# Antibody side chains against Halomonas glutaredoxin 3

The target was glutaredoxin 3 from Halomonas: MKAIVYSKENCGYCVRVKALLKNKGVDVTEILITDENKQHALDALTAANEGATVVVRQVPQVIIDEKYIGGYQQVCKFYGINV

The starting antibody Fv, numbered sequentially along each chain, was: VH: QVQLQESGPGLVKPSETLSLTCTVSGGSIKDPTARWGWIRQPPGKGLEWIGSILFYGLSRYNPSLKSRVTISVDTSKNQFSLKMNSMTAADTAVYYCARIAVVRVGEGGERASLVIDYWGQGTLVTVSS VL: QSALTQPPSVSGAPGQRVAISCTGSSANSDIDRNIHWYQQLPRTAPKLLIYGNSNRASGVPDRFSGSQSGTSASLVITGLQPEDEADYFCQSRDRSRRAQVFGTGTKVTVL

All structures and binding effects described here were computed, and none was measured.

## CDR-H3 and the target helix

The first design swapped heavy Arg104 for lysine (R104K). The arginine lay against the target's Asp43 and Thr46, forming a salt bridge with Asp43 and hydrogen bonds with Thr46 and Thr53. The swap was predicted to be very harmful, and the model could no longer place the antibody with confidence. Lysine keeps the positive charge, so the site probably also depended on arginine's flat guanidinium group, which donates hydrogen bonds in several directions.

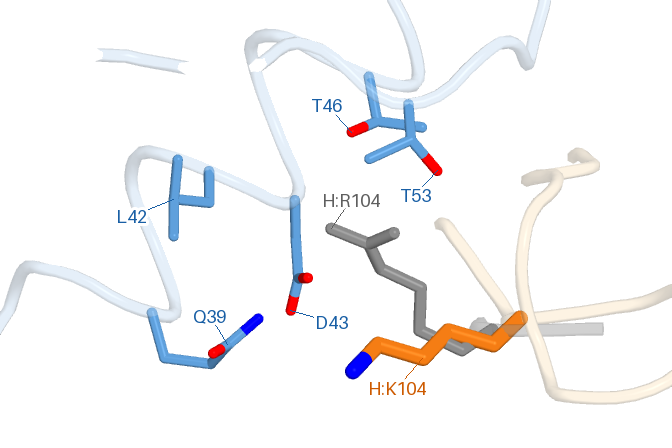
Heavy R104K near target Asp43, Thr46 and Thr53, with the old side chain in gray, the new one in orange and target residues in blue. These views use one predicted model apiece and draw its polar contacts as dashes; only those that persist from model to model count as bonds in the text.

Heavy R104F put an aromatic ring in place of the same arginine and its links to target Asp43, Thr46 and Thr53. This design badly underperformed the starting antibody in silico and gave no reliable pose. Phenylalanine offers a flat surface but neither charge nor hydrogen-bond donors, a likely mismatch for so polar a patch.

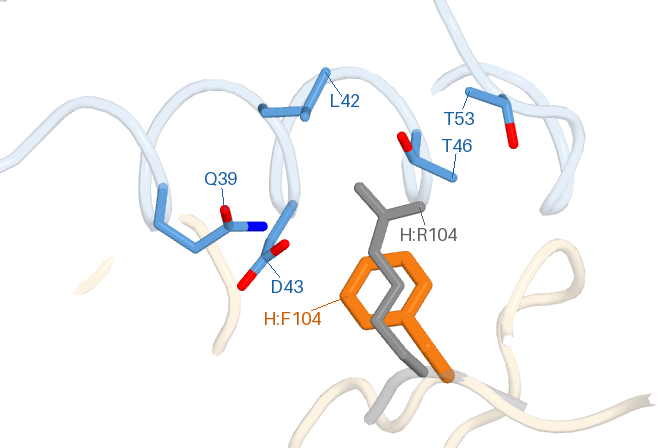
Heavy R104F beside target Leu42, Asp43, Thr46 and Thr53.

The next design combined heavy G108D and S113A, at CDR-H3 positions with no steady hold on the target. It was more likely to bind, by the model, and became the running best. Neither new residue made a steady contact, so the interface offered no direct explanation. A change in the loop's preferred shape was possible, but neither swap could be credited separately.

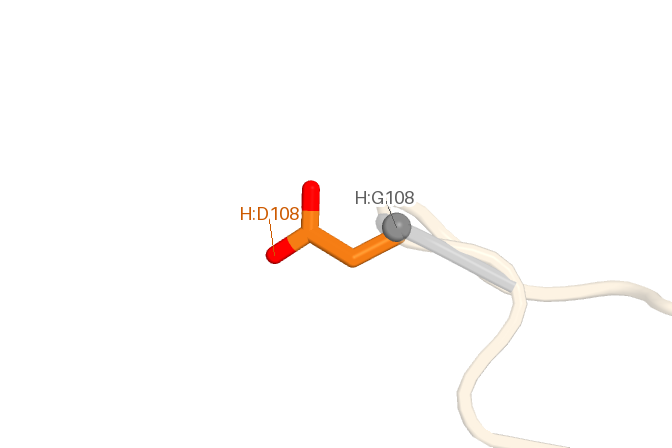
Heavy G108D, with no target residue close enough to be drawn.

On that background came heavy R104N. In the running best, Arg104 retained its earlier partners and also hydrogen-bonded to the backbone of target Leu42. Asparagine was predicted to be severely harmful, leaving no trustworthy pose. Its amide can form hydrogen bonds, but it is neutral and was probably too short to span the same site.

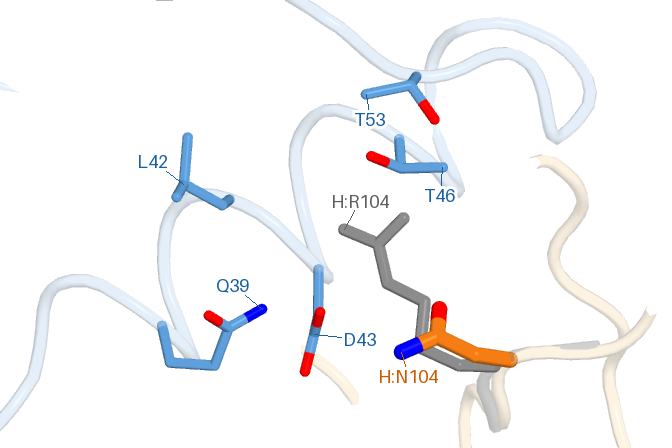
Heavy R104N with target Leu42, Asp43, Thr46 and Thr53.

Heavy R104H offered histidine to the arginine's partners, target Leu42, Asp43, Thr46 and Thr53. It underperformed the running best in silico. Histidine held only a hydrogen bond to Asp43. Heavy Val102 also lost its packing on target Asp43 and Ala47, and heavy Glu110 its backbone-to-backbone bond with Thr53, while heavy Pro32 picked up target Ala44. The ring seemed to replace just part of arginine's role, though why it cost less than lysine was unclear.

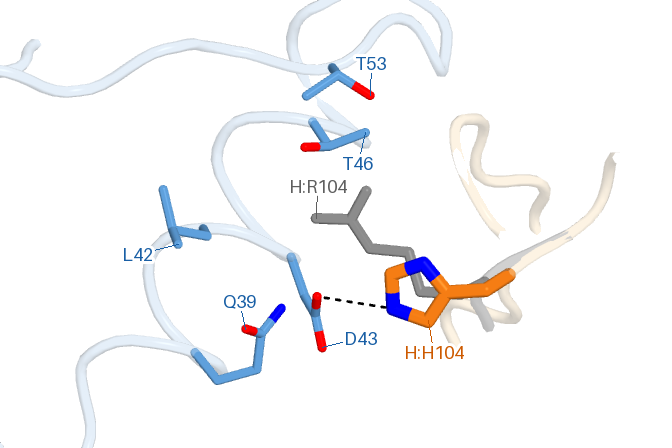
Heavy R104H facing target Leu42, Asp43, Thr46 and Thr53.

Heavy I100F enlarged a residue near the base of CDR-H3 that had no lasting target contact. By the model, the design was much less likely to bind. Phe100 made no steady contact either. Heavy Arg104 lost its bond to the target's Leu42 backbone, and heavy Pro32 gained packing on Ala44. These small shifts hardly explained the penalty, although the bulkier ring may have disturbed the loop's support.

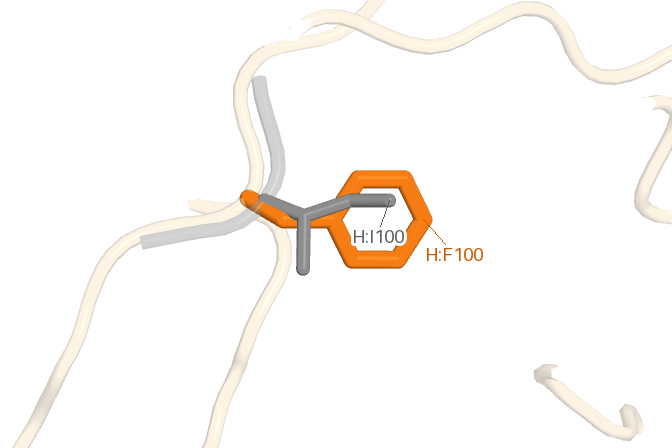
Heavy I100F, with no target residue within drawing range.

Heavy A112L changed an alanine that rested on target Thr46 and shared a backbone hydrogen bond with Gly51. The swap was predicted to be strongly harmful, and no dependable pose emerged. Backbone pairing requires a close approach, so a space that suited a methyl group probably had no room for leucine.

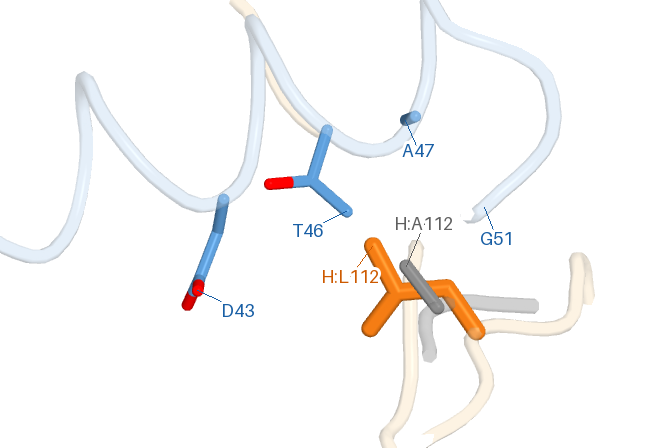
Heavy A112L next to target Asp43, Thr46, Ala47 and Gly51.

## CDR-H2, the target strands and Glu66

Heavy L54V shortened a leucine that leaned on target Glu66. It underperformed the running best by a wide margin in silico. Valine only grazed Glu66, and heavy Arg111 lost its packing on target Gly51. Leucine's extra reach may have been needed to cover the glutamate, whose carbon stem can pack against a nonpolar neighbour.

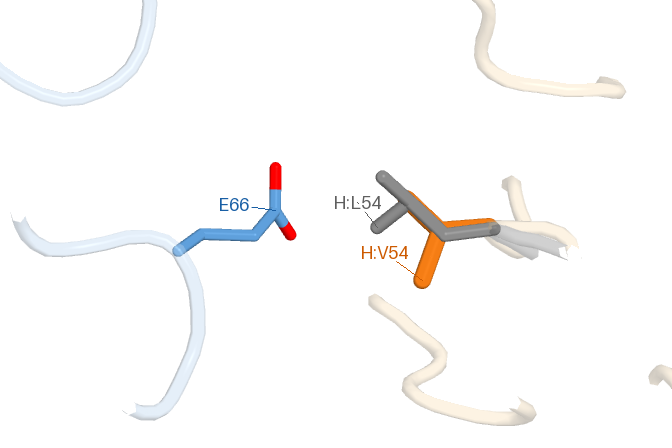
Heavy L54V alongside target Glu66.

Heavy F55I and L58V were tried together. Phe55 had packed against Thr29 on a target strand, and Leu58 against the target's Asp65 and Glu66. The resulting antibody was far less likely to bind, by the model, and its placement was uncertain. Both replacements are smaller and branch close to the backbone, so they may have left gaps, but either could have caused the loss.

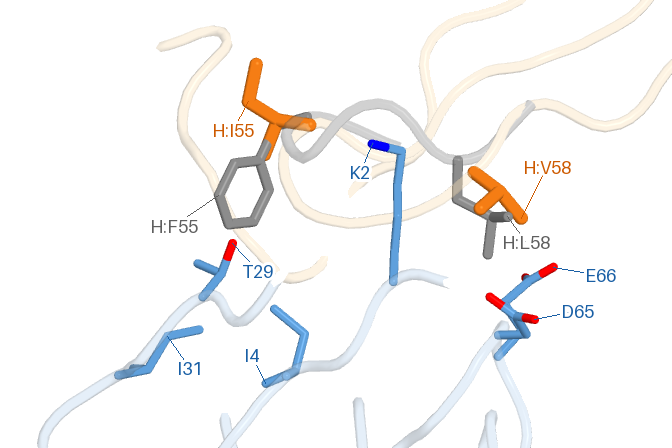
Heavy F55I and L58V, with the variant laid onto the earlier pose, near target Lys2, Ile4, Thr29, Ile31, Asp65 and Glu66.

## CDR-H1 and the CDR-H3 loop

Another design paired heavy D31E with T33V. Both original residues hydrogen-bonded to target His40, and Thr33 also nestled against His40, Asp43 and Ala44. The pair was predicted to be very harmful. Glu31 kept its hydrogen bond and Val33 its packing, but valine has no hydroxyl to bond with His40. Heavy Pro32 also slipped off His40, and heavy Arg104 lost the Leu42 bond. The missing hydroxyl was a plausible cause, though the longer Glu31 could have contributed.

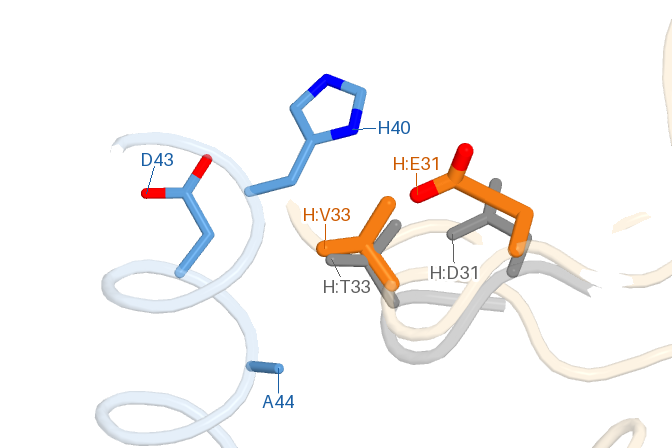
Heavy D31E and T33V around target His40, Asp43 and Ala44.

Heavy V105I added a carbon to a valine that adjoined Arg104 but had no steady target contact. This design outperformed the running best in silico and took its place. Isoleucine also lacked a steady contact, so any benefit was probably indirect, perhaps through better packing within the loop.

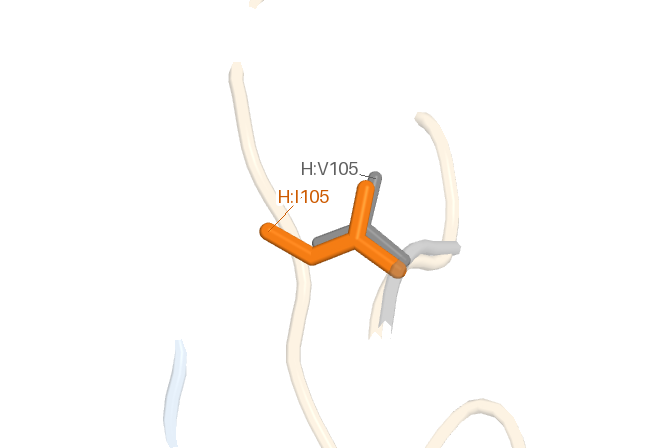
Heavy V105I, with no target residue near enough to show.

Heavy P32E replaced a proline that sat against target Ile31 and His40. The swap was predicted to be helpful and was carried forward. Glu32 hydrogen-bonded to target Tyr6 and packed on Tyr6, Ile31 and Ala44, giving up the His40 contact. Glutamate likely suited this junction of strands and helix because its carbon stem could pack while its carboxylate accepted a bond from the tyrosine hydroxyl.

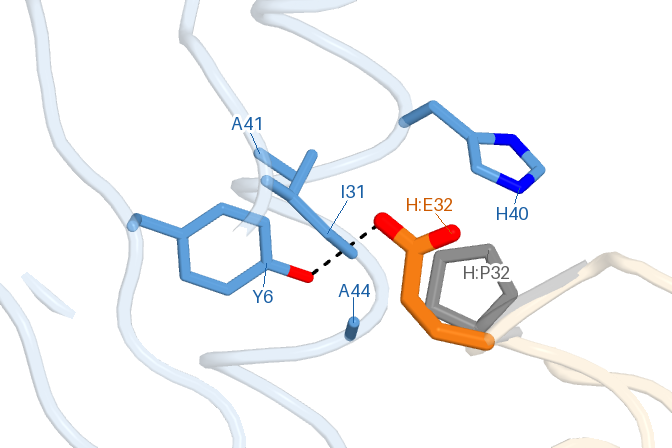
Heavy P32E among target Tyr6, Ile31, His40 and Ala44.

Heavy E32L then exchanged that glutamate, with its Tyr6 bond and its packing on target Tyr6, Ile31 and Ala44, for leucine. The model rated the design much less likely to bind. Leucine packed on target Ile4, Tyr6 and Ile31 but could not make the hydrogen bond. Heavy Phe55 lost target Thr29, and heavy Val102 lost Ala47. As with proline, nonpolar contact alone seemed a poorer fit than packing combined with a polar tip.

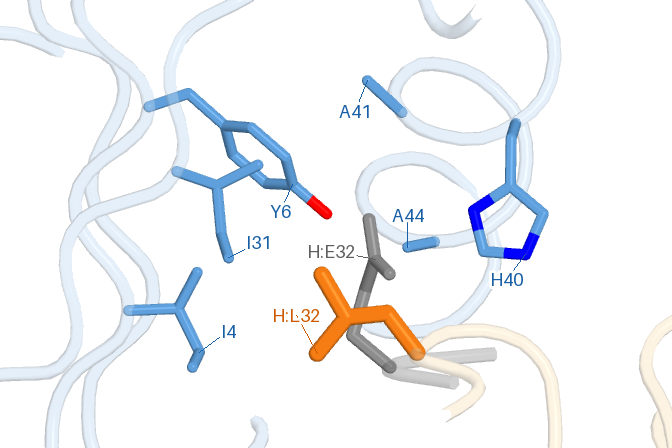
Heavy E32L near target Ile4, Tyr6, Ile31, His40 and Ala44.

Back in CDR-H3, heavy R111S trimmed an arginine that hydrogen-bonded to the backbone of target Glu50 and lay over Gly51. In silico, it underperformed the running best. Serine merely brushed target Thr46, Gly51 and Thr53, and was probably too short to reach the Glu50 backbone or cover the loop.

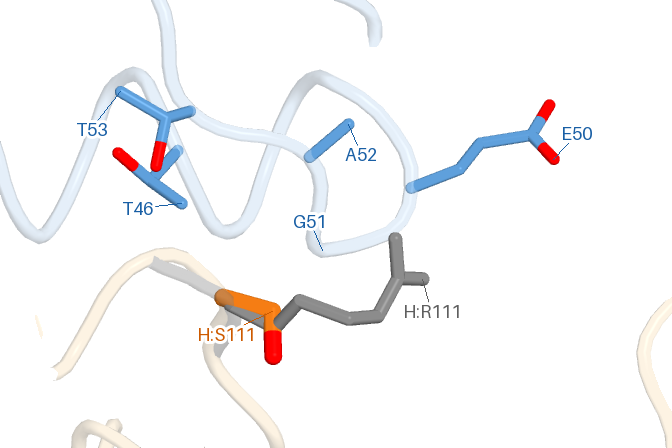
Heavy R111S by target Thr46, Glu50, Gly51 and Thr53.

Heavy T33H placed a ring where threonine had hydrogen-bonded to target His40 and fitted against His40, Asp43 and Ala44. It was predicted to be highly harmful, with no convincing pose. Histidine can hydrogen-bond but probably crowded the helix. Together with the earlier design containing valine, this suggested a need for a side chain both small and polar.

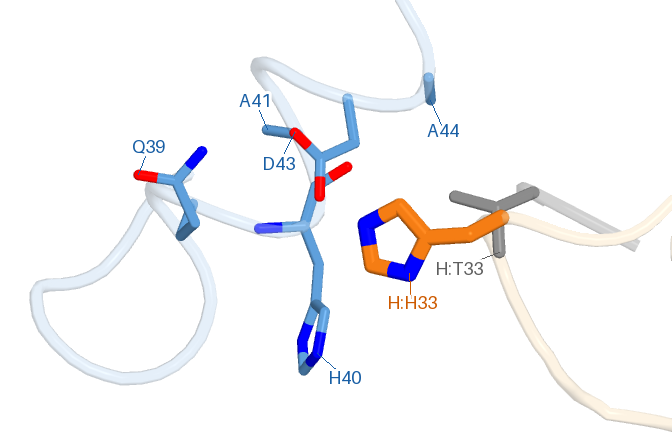
Heavy T33H against target His40, Asp43 and Ala44.

Heavy G109T added a side chain to a glycine that only skimmed target Thr53. The swap was predicted to be harmless but brought no gain, so the running best kept glycine. Thr109 made no steady contact, while heavy Arg104 lost its hydrogen bond to Thr53 and heavy Glu110 its backbone-to-backbone bond with that residue. Those particular bonds therefore seemed dispensable in this setting.

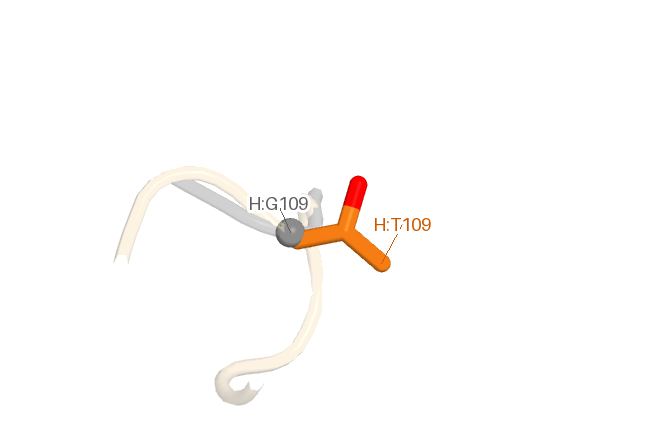
Heavy G109T, with no target residue close enough to appear.

## CDR-H2 at Lys2 and Ile4

Heavy Y56P replaced a tyrosine that covered Lys2 and Ile4 on a target strand. The design fell far short of the running best in silico. Proline made no steady contact, and the pose shifted. Heavy Glu32 moved from target Tyr6 to His40, heavy Asp31 lost its His40 bond, and heavy Arg35 gained a bond to the target's Ala47 backbone. The aromatic ring may have held the antibody in register, although proline's backbone constraint could also have reshaped the loop.

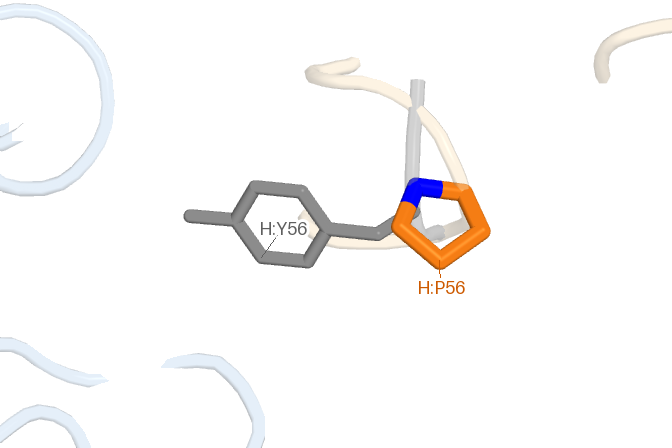
Heavy Y56P, with the old binder laid onto the new pose and no target residue close enough to be drawn.

## The whole interface

The best design overall carried heavy P32E, V105I, G108D and S113A, with the light chain unchanged. It had a confidently modelled interface and was far more likely to bind, by the model, than the starting antibody.

Its sequence was: VH: QVQLQESGPGLVKPSETLSLTCTVSGGSIKDETARWGWIRQPPGKGLEWIGSILFYGLSRYNPSLKSRVTISVDTSKNQFSLKMNSMTAADTAVYYCARIAVVRIGEDGERAALVIDYWGQGTLVTVSS VL: QSALTQPPSVSGAPGQRVAISCTGSSANSDIDRNIHWYQQLPRTAPKLLIYGNSNRASGVPDRFSGSQSGTSASLVITGLQPEDEADYFCQSRDRSRRAQVFGTGTKVTVL

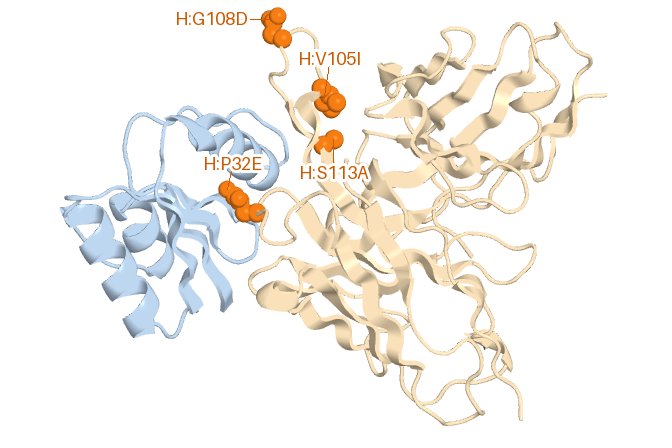
The final complex, with the target in pale blue, the antibody in pale orange and the side chains that differ from the start as orange spheres.

## What this target wants

The predictions favored a heavy-chain grip on the target helix from His40 to Ala47. Arginine at heavy 104 supplied charge, reach and hydrogen bonding around Asp43 and Thr46, and no replacement tried matched it. Small residues suited the close approaches, with threonine at heavy 33 beside His40 and alanine at heavy 112 beside Thr46 and Gly51. Heavy Arg111 provided the length to reach the target's Glu50 backbone.

Along the target strands, the model preferred glutamate at heavy 32 for Tyr6 and tyrosine at heavy 56 over Lys2 and Ile4. Leucine at heavy 54 covered target Glu66. Heavy Phe55 and Leu58 looked worth keeping, though they were only changed together. Heavy Arg35 and Arg60 formed salt bridges with Glu66, but their importance went untested.

The predictions argued against extra bulk at heavy 33, 100 and 112, shorter side chains at 54 and 111, leucine at 32 and proline at 56. They also favored Ile105 and the Asp108 and Ala113 pair in heavy CDR-H3, so residues with no steady target contact deserved attention too.